The target is a DUF3558 domain-containing protein from Myxococcota; the sequence used may be one domain of it.

Target sequence: MALASLATFSACKKKEEGGSSSSGKSTEAAKPAGPTKLPKLGLQIDAPGPIEVGDAIMGEGHMLRGAGVGAMQIEIAKTPQTLDEAKSDADMYSPKNLKEENLADGWALTFENKGGAGTNYWVSVRRDIGGKTYNCTTTGSEAGQAAAVLAACKSLRP

Starting binder, a 64-residue minibinder: GRRHLSPAERRFRRRIRRRLERLRNRGFNILMILVNRPKISEEAYEAAKRFLKFMESIIEELKQ

Folding the sequences together gives this model.
């Protein structure tokens, strides 16, 4: 069994080096250089690239879409889970490379599984901010997008 | 609103509510998988959203 446990490259996150000029999209009004606002939640989030902010699937929150993150959701957790409960739920998907992390105000859980359309890259983050609990999640199709989602979830703040 | 429920009735309602929450979460996770792939139709996406919202309303009713 191959152990693909890669040391994270947390040193300098080398962004894709800009080959030539970095102007591809042009002329729309200046893109905000700052964080993405989440108006229904009163939070902001750091995510790479342009982000379309829409409504969450069911509850109070947002679905974000963009090339860097794919699709991800942030919403108020009506039934907050402990990390152990989230790990128990993950066991139903035959998880590989499961990683868990306690945060100062929550937790993060990531894993992969083989699905019918290829490998899924799961991110589930709980954050307790301002007296509310938030779920920040994706089930992505690319590892790089899932890594970007994890970082974005950790950047949530008022 | 629980003044008129026995302890056994409250326990039963809580058990059913938690099972429904797990099923709703599973449906949500499946929908997120599909949203990150290019093949779900807009109609299927909207139908799945309505079903999940319906499950949520039942879950909320059982919190009483």
């Amino acid at each position: 069994m191959a152990l693909a446990s890669l040391a994270t490259f947390s040193a300098c996150k080398k962004k894709e080096e800009g080959g030539s000029s970095s102007s591809g999209k042009s002329t729309e009004a200046a893109k905000p250089a700052g964080p993405t606002k989440l108006p229904k939640l009163g939070l902001q989030i750091d995510a790479p690239g342009p982000i379309e902010v829409g409504d969450a699937i069911m509850g109070e929150g947002h679905m974000l879409r963009g090339a860097g993150v794919g699709a991800m959701q942030i919403e108020i957790a009506k039934t907050p889970q402990t990390l152990d409960e989230a790990k128990s739920d993950a066991d139903m998907y035959s998880p590989k490379n499961l990683k868990e992390e306690n945060l100062a105000d929550g937790w993060a859980l990531t894993f992969e599984n083989k699905g019918g359309a290829g490998t899924n890259y799961w991110v589930s983050v709980r954050r307790d901010i301002g007296g509310k609990t938030y779920n920040c999640t994706t089930t992505g199709s690319e590892a790089g997008q899932a890594a970007a989602v994890l970082a974005a979830c950790k950047s949530l703040r008022p | 609103g629980r003044r008129h429920l026995s302890p056994a009735e409250r326990r039963f309602r809580r058990r059913i509510r938690r099972r429904l929450e797990r099923l709703r979460n599973r449906g949500f996770n499946i929908l997120m998988i599909l949203v990150n792939r290019p093949k779900i139709s807009e109609e299927a996406y909207e139908a799945a959203k309505r079903f999940l919202k319906f499950m949520e309303s039942i879950i909320e009713e059982l919190k009483q």

The structures shown here are computer predictions, and every binding outcome was estimated from the scores of predicted interfaces; nothing has been measured.

## Variant 1: positions 28, 32, 37 and 45

The first variant combined Phe28→Tyr + Met32→Tyr + Arg37→Leu on helix 1 with Tyr45→Met on helix 2. It was predicted to destabilize the complex by a large margin, so the parent stayed as it was. In the parent, Phe28 packed against the target's Ile57, Met58 and Gln73, and Met32 against its Met63 and Met72. Arg37 hydrogen-bonded to the target's backbone at Ala117 and Thr119 and to Asn120, while Tyr45 made only light contact. The variant had no reliable predicted pose, so its new contacts can't be read. One likely contributor is Arg37→Leu, since leucine's side chain cannot hydrogen-bond, but the four mutations were never separated.

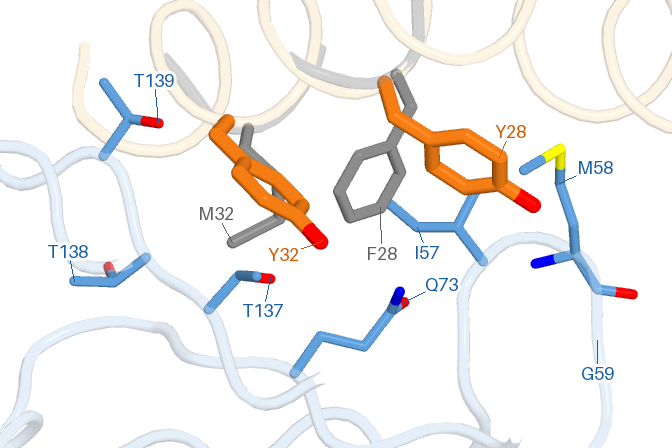
Phe28→Tyr and Met32→Tyr laid onto the parent's pose, with the old side chains gray, the new ones orange and the target's residues, including Ile57, Met58 and Gln73, blue. Each close-up shows one of several predicted models, with close polar atoms joined by dashes; only those that persist from model to model count as bonds in the text.

## Variant 2: position 33

Here there was a single mutation, Ile33→Phe, in the middle of helix 1. The result was a plain predicted loss, and the parent was kept. Ile33 had packed against the target's Asn120 and Thr139. With phenylalanine the model no longer settled on a dependable pose. Phenylalanine is bulkier than isoleucine, so the space beside those two residues may be too tight for it.

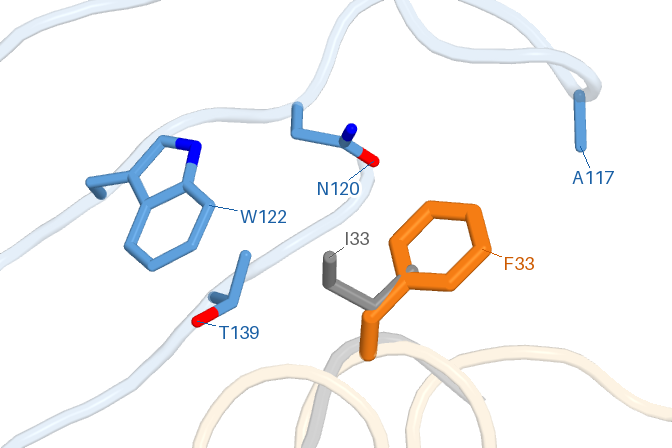
Ile33→Phe laid onto the parent's pose, near the target's Asn120 and Thr139.

## Variant 3: positions 21, 36, 52 and 56

This variant carried Glu21→His + Asn36→Arg on helix 1 and Leu52→Met + Glu56→Pro on helix 2. It was predicted to destabilize the complex strongly, and the parent did not change. Asn36 had been busy: its side chain hydrogen-bonded to the target's backbone at Ala71 and Thr139 and to Thr138, and it packed on Ala71 and Gly140. Glu21 hydrogen-bonded to the target's Thr79, Leu52 packed on Met58, and Glu56 formed a salt bridge with Lys78. None of these could be traced in the variant, whose pose was uncertain. Proline is a poor fit inside a helix, which may have hurt as much as any lost contact.

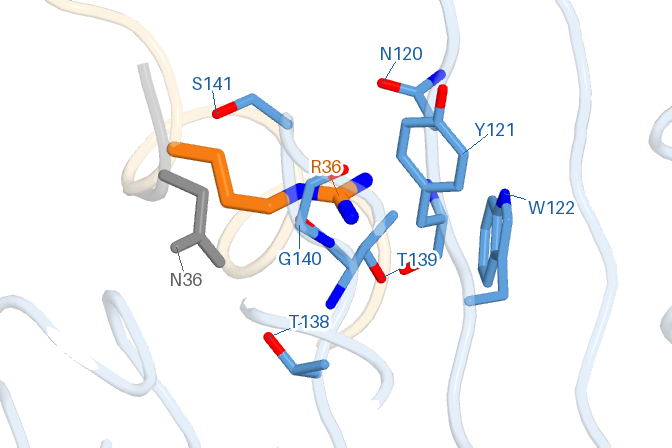
Asn36→Arg laid onto the parent's pose, near the target's Thr138, Thr139 and Gly140.

## Variant 4: positions 24, 28, 37 and 49

Next came Arg24→Lys + Phe28→Met + Arg37→Leu on helix 1, with Lys49→His on helix 2. A plain loss was predicted, and the parent carried on unchanged. Arg24 had packed on the target's Met58 and Lys49 on its Ile57, on either side of Phe28's contacts with both. Arg37 again gave up its hydrogen-bonding side chain for leucine. The prediction offered no firm pose to compare. Losing Arg37's polar contacts is a reasonable suspect, though the blame cannot be divided among the four.

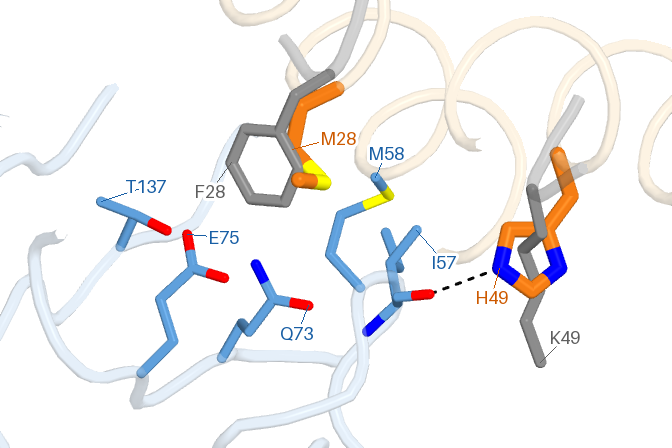
Phe28→Met and Lys49→His, near the target's Ile57, Met58 and Gln73.

## Variant 5: positions 36 and 56

Two mutations were made, Asn36→Phe on helix 1 and Glu56→Gln on helix 2. Together they brought a large predicted loss, and the parent stood. Asn36's hydrogen bonds to the target's Thr138 and to the backbone of Ala71 and Thr139 have no counterpart in a phenylalanine side chain. Glutamine, being uncharged, could not keep Glu56's salt bridge with the target's Lys78. The interface was not confidently modelled, so both points are inferences from the parent. The likelier weight lies with the small polar side chain at 36, but the pair was not split.

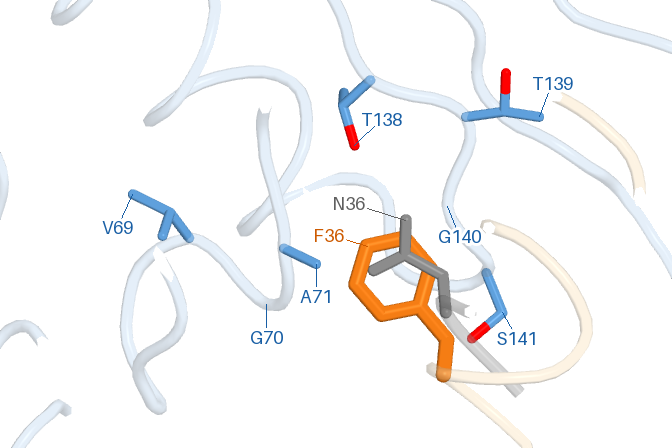
Asn36→Phe, near the target's Ala71, Thr138, Thr139 and Gly140.

## Variant 6: positions 24, 26, 35 and 37

All four mutations fell on helix 1: Arg24→Gln + Arg26→Val + Val35→Ser + Arg37→Tyr. The variant was predicted to destabilize the complex, a plain loss, and the parent was retained. Arg24 had packed on the target's Met58, and Arg37 had held its hydrogen bonds around Ala117, Thr119 and Asn120. Arg26 grazed Tyr93, and Val35 lightly touched Arg65 and Ala71. No trustworthy pose emerged for the replacements. Tyrosine is polar at its tip but lacks arginine's charge and its several hydrogen-bonding groups, which could explain part of the loss.

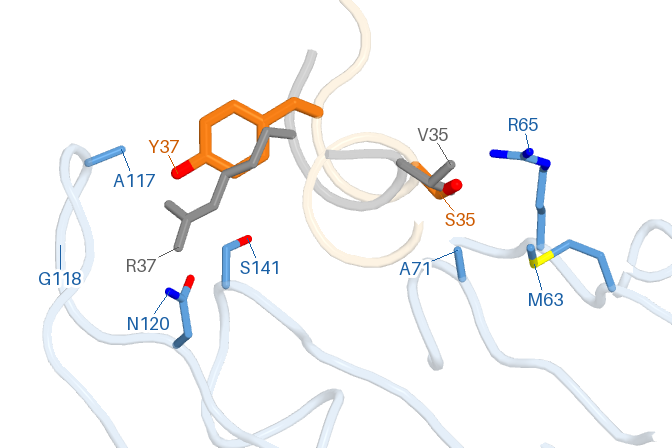
Val35→Ser and Arg37→Tyr, near the target's Ala71, Ala117, Asn120 and Ser141.

## Variant 7: positions 28, 36, 56 and 60

This one joined Phe28→Lys + Asn36→Tyr on helix 1 to Glu56→Leu + Glu60→Pro on helix 2. The predicted loss was large, and the parent remained. Phe28 had packed on the target's Ile57, Met58 and Gln73; Asn36 had hydrogen-bonded around Ala71, Thr138 and Thr139. Glu56 had paired with Lys78, which Glu60 only brushed. The variant's own contacts were too uncertain to describe. A charged lysine is probably a poor replacement for a phenylalanine resting on isoleucine and methionine, though three other mutations came with it.

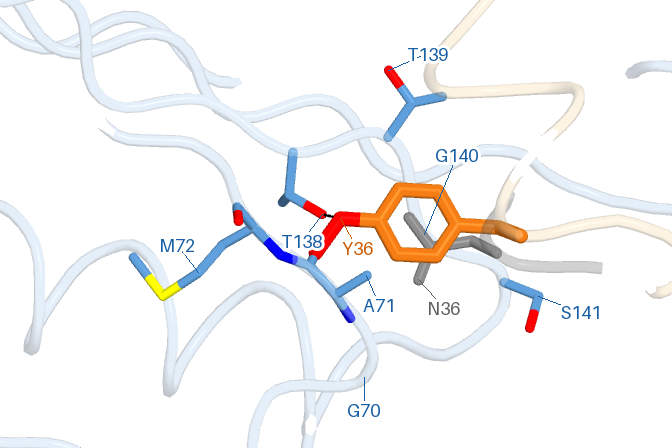
Asn36→Tyr, near the target's Ala71, Thr138, Thr139 and Gly140.

## Variant 8: positions 39 and 63

Both mutations lay in loops: Lys39→Leu, between the helices, and Lys63→Arg, near the C-terminus. The pair was predicted to stabilize the complex, a plain gain, and it became the new parent. Lys39 had no steady contact with the target; Leu39 lightly touched Ala117. Lys63 had only brushed the target's Lys78, while Arg63 hydrogen-bonded to Thr79. Arg37, itself unchanged, added a hydrogen bond to the backbone of Gly118. Replacing a lysine next to the target's own lysine with an arginine that reached a threonine may have helped, but the two mutations were not tested apart.

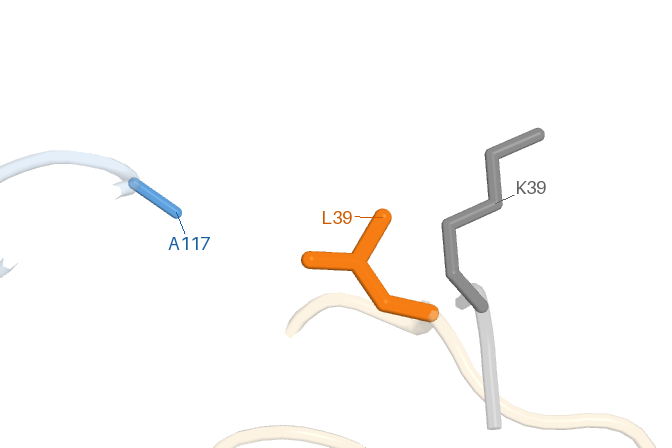
Lys39→Leu, near the target's Ala117.

## Variant 9: position 26

Arg26→Glu was made alone, on helix 1. The prediction barely moved, and the parent was kept. Arg26 had lightly touched the target's Met92 and Tyr93, and Glu26 hydrogen-bonded to Tyr93. The charge was reversed and a hydrogen bond appeared, yet there was no predicted benefit. The contacts do not show what offset it.

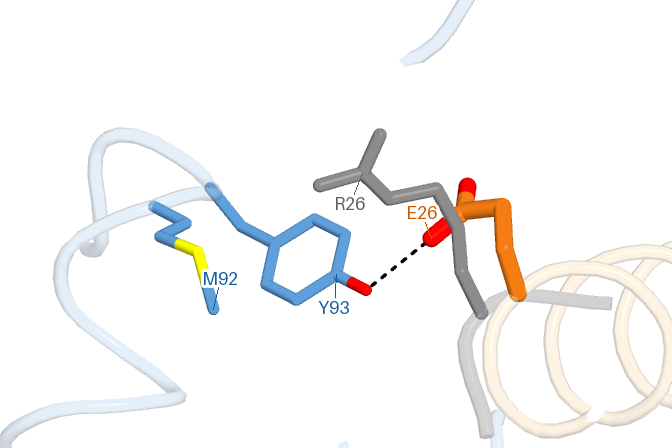
Arg26→Glu, near the target's Met92 and Tyr93.

## Variant 10: position 52

Leu52→Ile was another lone mutation, on helix 2. It was predicted to stabilize the complex, a plain gain, and was carried forward. The residue's own contacts did not change: leucine and isoleucine both packed on the target's Ile57 and Met58. The differences lay elsewhere. Met32 now packed on Thr139, Val35 on Ala71, and Lys53 hydrogen-bonded to the backbone of Ala56, while Lys53 lost its packing on Met58 and Glu56 its salt bridge with Lys78. The two side chains are equal in size and greasiness, so a small shift in how the helices sat is possible, but the contacts do not settle it.

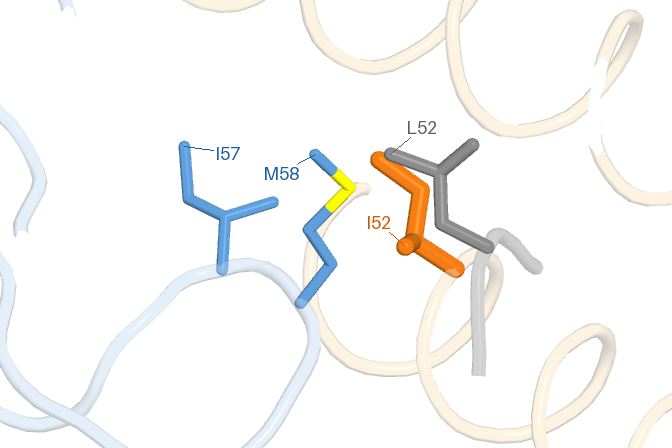
Leu52→Ile, near the target's Ile57 and Met58.

## Variant 11: positions 6 and 53

Ser6→Thr, in the N-terminal loop, was paired with Lys53→Arg on helix 2. Predicted binding was essentially level with the parent, which was retained. Position 6 had no steady contact before or after. Lys53 had hydrogen-bonded to the target's backbone at Ala56; Arg53 did so at Ala56, Ile57 and Gly59, and packed on Met58. Against that, Ile52 lost its packing on Met58. Arginine has more hydrogen-bonding groups than lysine, which fits the extra contacts, but they brought no predicted advantage here.

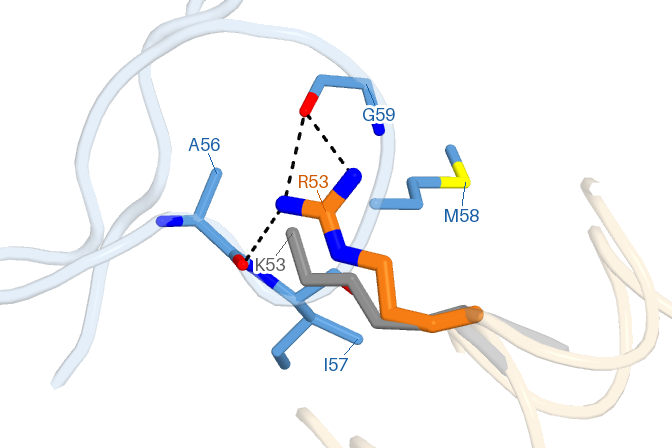
Lys53→Arg, near the target's Ala56, Ile57, Met58 and Gly59.

## Variant 12: positions 33, 35, 36 and 37

Four neighbors on helix 1 were replaced together: Ile33→Phe + Val35→Lys + Asn36→Lys + Arg37→Ser. The complex was predicted to be strongly destabilized, and the parent held. In that parent, Ile33 packed on the target's Asn120 and Thr139, and Val35 on Ala71. Asn36 hydrogen-bonded to Thr138, Gln145 and the backbone of Ala71 and Thr139, and Arg37 to Asn120 and the backbone of Ala117, Gly118 and Thr119. The model could not place the variant with confidence. Serine is far shorter than arginine and uncharged, so it probably could not span the same contacts; the other three changes may have mattered just as much.

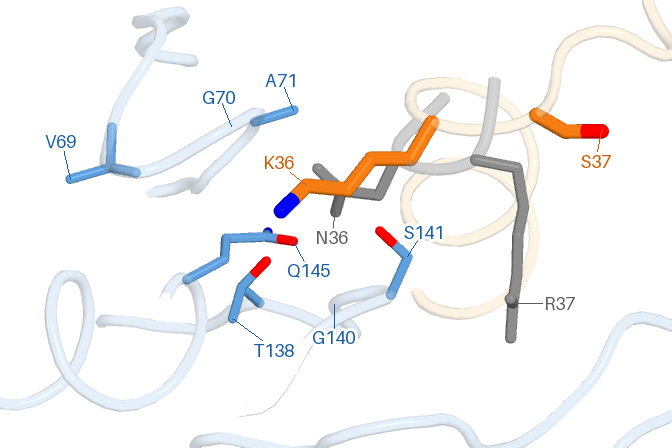
Asn36→Lys and Arg37→Ser laid onto the parent's pose, near the target's Ala71, Thr138, Ser141 and Gln145.

## Variant 13: position 28

Phe28→Met returned, this time by itself. The predicted loss was large, and the parent stayed in place. This pose could be read: Met28 still packed on the target's Ile57 and Met58 but no longer on Gln73. Nearby, Met32 lost its packing on Ala71 and Thr139, and Asn36 its hydrogen bond to Gln145, although Lys53 gained packing on Met58. Both side chains are hydrophobic, so greasiness alone was evidently not enough; the aromatic ring of phenylalanine seems to matter at this position.

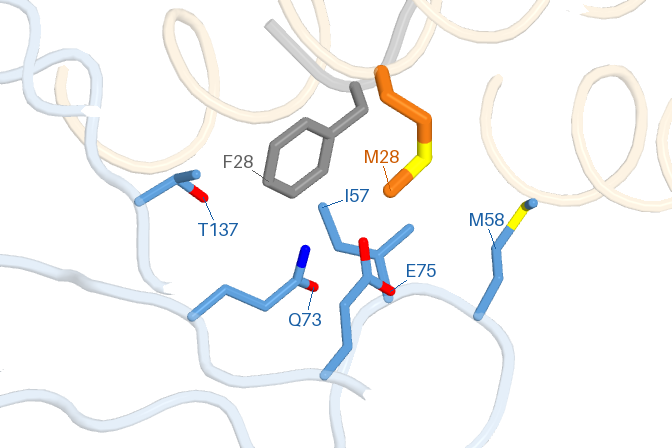
Phe28→Met, near the target's Ile57, Met58 and Gln73.

## Variant 14: positions 25, 29, 31 and 63

Asn25→Phe + Asn29→Val + Leu31→Met, all on helix 1, were combined with Arg63→Lys in the C-terminal loop. A large loss was predicted, and the parent was unchanged. Asn29 had hydrogen-bonded to the target's Tyr93 and packed on Trp122; Val29 kept only the packing. Leu31's packing on Ile57 weakened to a light touch with methionine. Phe25 merely grazed Tyr93, and position 63 had no steady contact in either design. Met32, Asn36 and Arg37 each lost a contact too. Valine's side chain cannot hydrogen-bond, which accounts for the loss at Tyr93, but not necessarily for the whole drop.

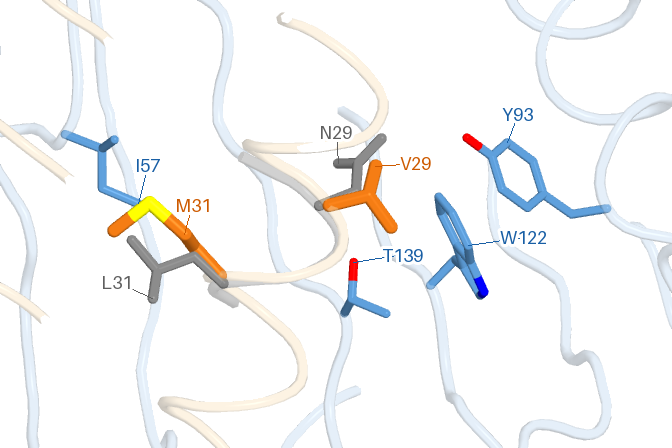
Asn29→Val and Leu31→Met, near the target's Ile57, Tyr93 and Trp122.

## Variant 15: positions 57 and 64

Ser57→Ala on helix 2 was joined by Gln64→Asp at the C-terminal end. Predicted binding stayed about the same, and the parent was kept. Neither position had a steady contact with the target before or after, which fits the flat result.

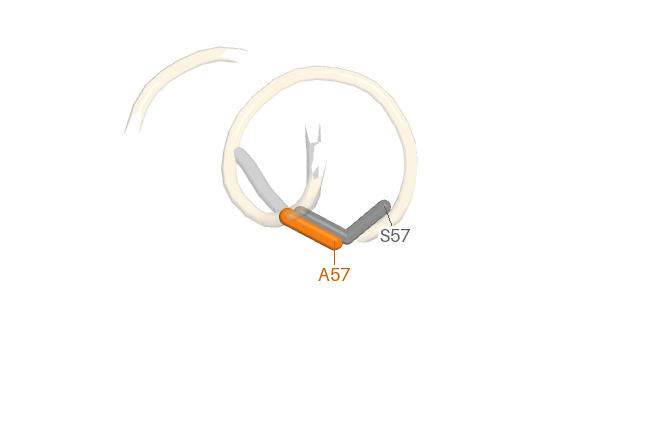
Ser57→Ala, with no target residue close enough to be drawn.

## Variant 16: positions 37, 42, 49 and 56

This variant held Arg37→Trp on helix 1 and Glu42→Tyr + Lys49→Ile + Glu56→Trp on helix 2. It was predicted to destabilize the complex heavily, and the parent was retained. Trp37 still packed on the target's Ala117, Gly118 and Ser141 and hydrogen-bonded to Asn120, but the hydrogen bonds to the target's backbone were gone. Tyr42 packed on Arg65 where Glu42 had formed a salt bridge. Ile49 kept Ile57 and added Met63, while Trp56 kept Met58 but lost a hydrogen bond to the backbone of Gly59. Packing largely survived while polar contacts disappeared, so the lost polar contacts are the likelier cause, shared in unknown proportion.

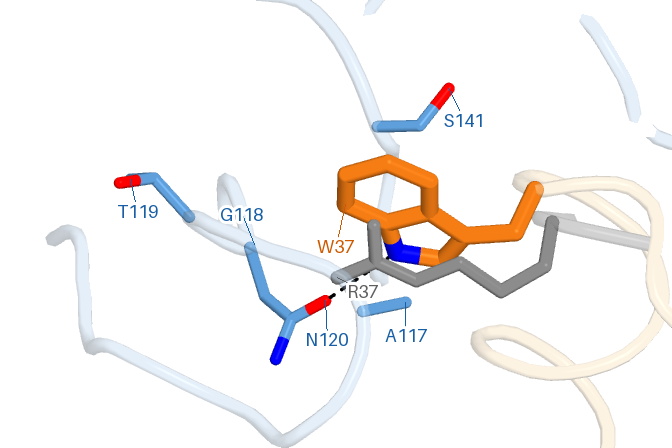
Arg37→Trp, near the target's Ala117, Gly118, Thr119 and Asn120.

## Variant 17: positions 2, 27, 38 and 53

Arg2→Lys in the N-terminal loop, Gly27→Met on helix 1, Pro38→Gly between the helices and Lys53→Arg on helix 2 were made together. The variant was predicted to stabilize the complex, a plain gain, and became the parent. Positions 2, 27 and 38 had no steady contact with the target in either design. Arg53 again hydrogen-bonded to the backbone of Ala56, Ile57 and Gly59 and packed on Met58. Some contacts were lost: Asn29 with Tyr93, Arg37 with the backbone of Gly118, and Ile52 with Met58. Since Lys53→Arg had shown no gain alongside Ser6→Thr, the improvement may owe something to the other three; glycine is unfavorable in helices, so Gly27→Met could have steadied helix 1.

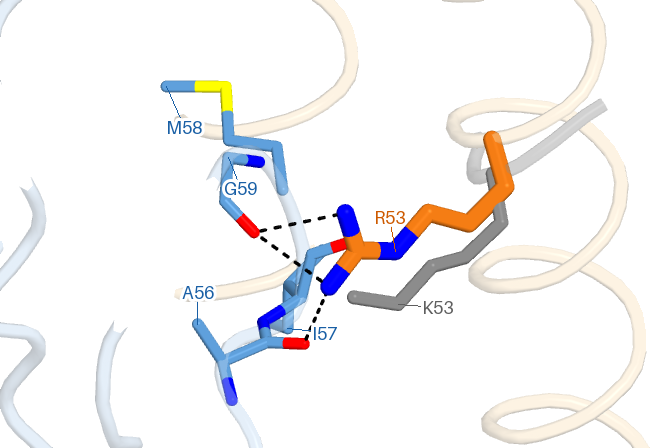
Lys53→Arg, near the target's Ala56, Ile57, Met58 and Gly59.

## Variant 18: positions 17, 21, 42 and 56

Arg17→Lys + Glu21→Phe on helix 1 came with Glu42→Lys + Glu56→Arg on helix 2. A plain loss was predicted, and the parent stayed. Arg17 and Glu21 had lightly touched the target's Thr79, and Glu42 its Arg65; all three touches vanished. Arg56 kept packing on Met58 but lost the hydrogen bond to the backbone of Gly59. Met32, Val35 and Arg53 each lost a contact as well, while Ile52 regained Met58. Lysine at 42 put a positive charge near the target's positive Arg65, a plausible but unisolated cause.

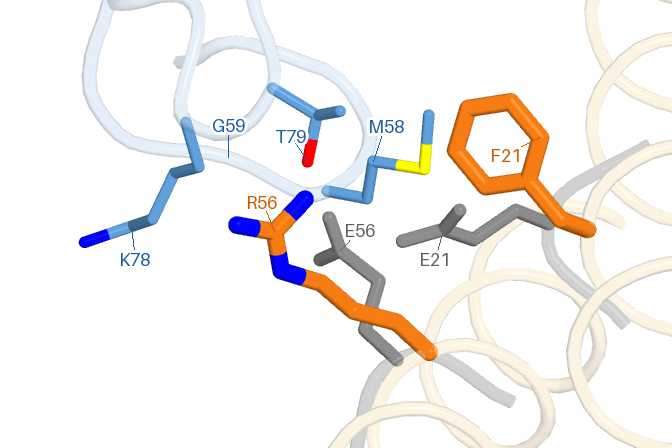
Glu21→Phe and Glu56→Arg, near the target's Met58, Gly59, Lys78 and Thr79.

## The best design and what this target wants

The best design was the parent from variant 17, with Lys39→Leu, Lys63→Arg, Leu52→Ile, Arg2→Lys, Gly27→Met, Pro38→Gly and Lys53→Arg. Its predicted gain over the starting binder was large.

Final binder: GKRHLSPAERRFRRRIRRRLERLRNRMFNILMILVNRGLISEEAYEAAKRFIRFMESIIEELRQ

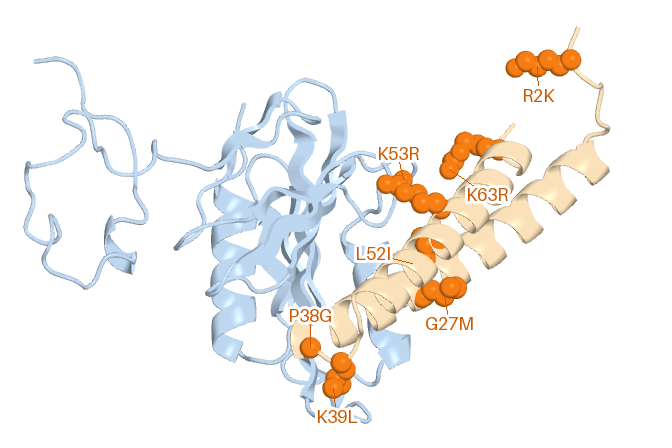
The whole final complex, target pale blue and binder pale orange, with the side chains that differ from the start as orange spheres.

The predictions favor a helix 1 that carries most of the interface. Position 28 wants phenylalanine: methionine alone cost a great deal, and tyrosine and lysine appeared only in losing combinations. Position 33 favors isoleucine over the larger phenylalanine. Met32, Leu31 and Val35 supply hydrophobic packing on the target's methionines, Ile57 and Ala71, and no replacement there came with a gain.

Between them sit two polar anchors. Asn36 suits the target's Thr138 and the backbone of Ala71 and Thr139; arginine, phenylalanine, tyrosine and lysine all came with large losses. Arg37 reaches Asn120 and the nearby backbone, and leucine, tyrosine, serine and tryptophan all accompanied losses. Every one of those variants carried other mutations, so these two lessons are strong hints, not proof.

On helix 2, isoleucine is favored at 52, and arginine at 53 is at least tolerated and makes more contacts than lysine. Glutamate at 56 is best left alone, since all five replacements sat in losing variants. Acidic residues also suit the neighborhood of the target's Lys78 and Arg65.

What to avoid, then, is swapping the polar anchors for greasy or bulky side chains, crowding position 33, and placing proline within helix 2. Positions away from the target are freer, and may still help by supporting the binder's own fold.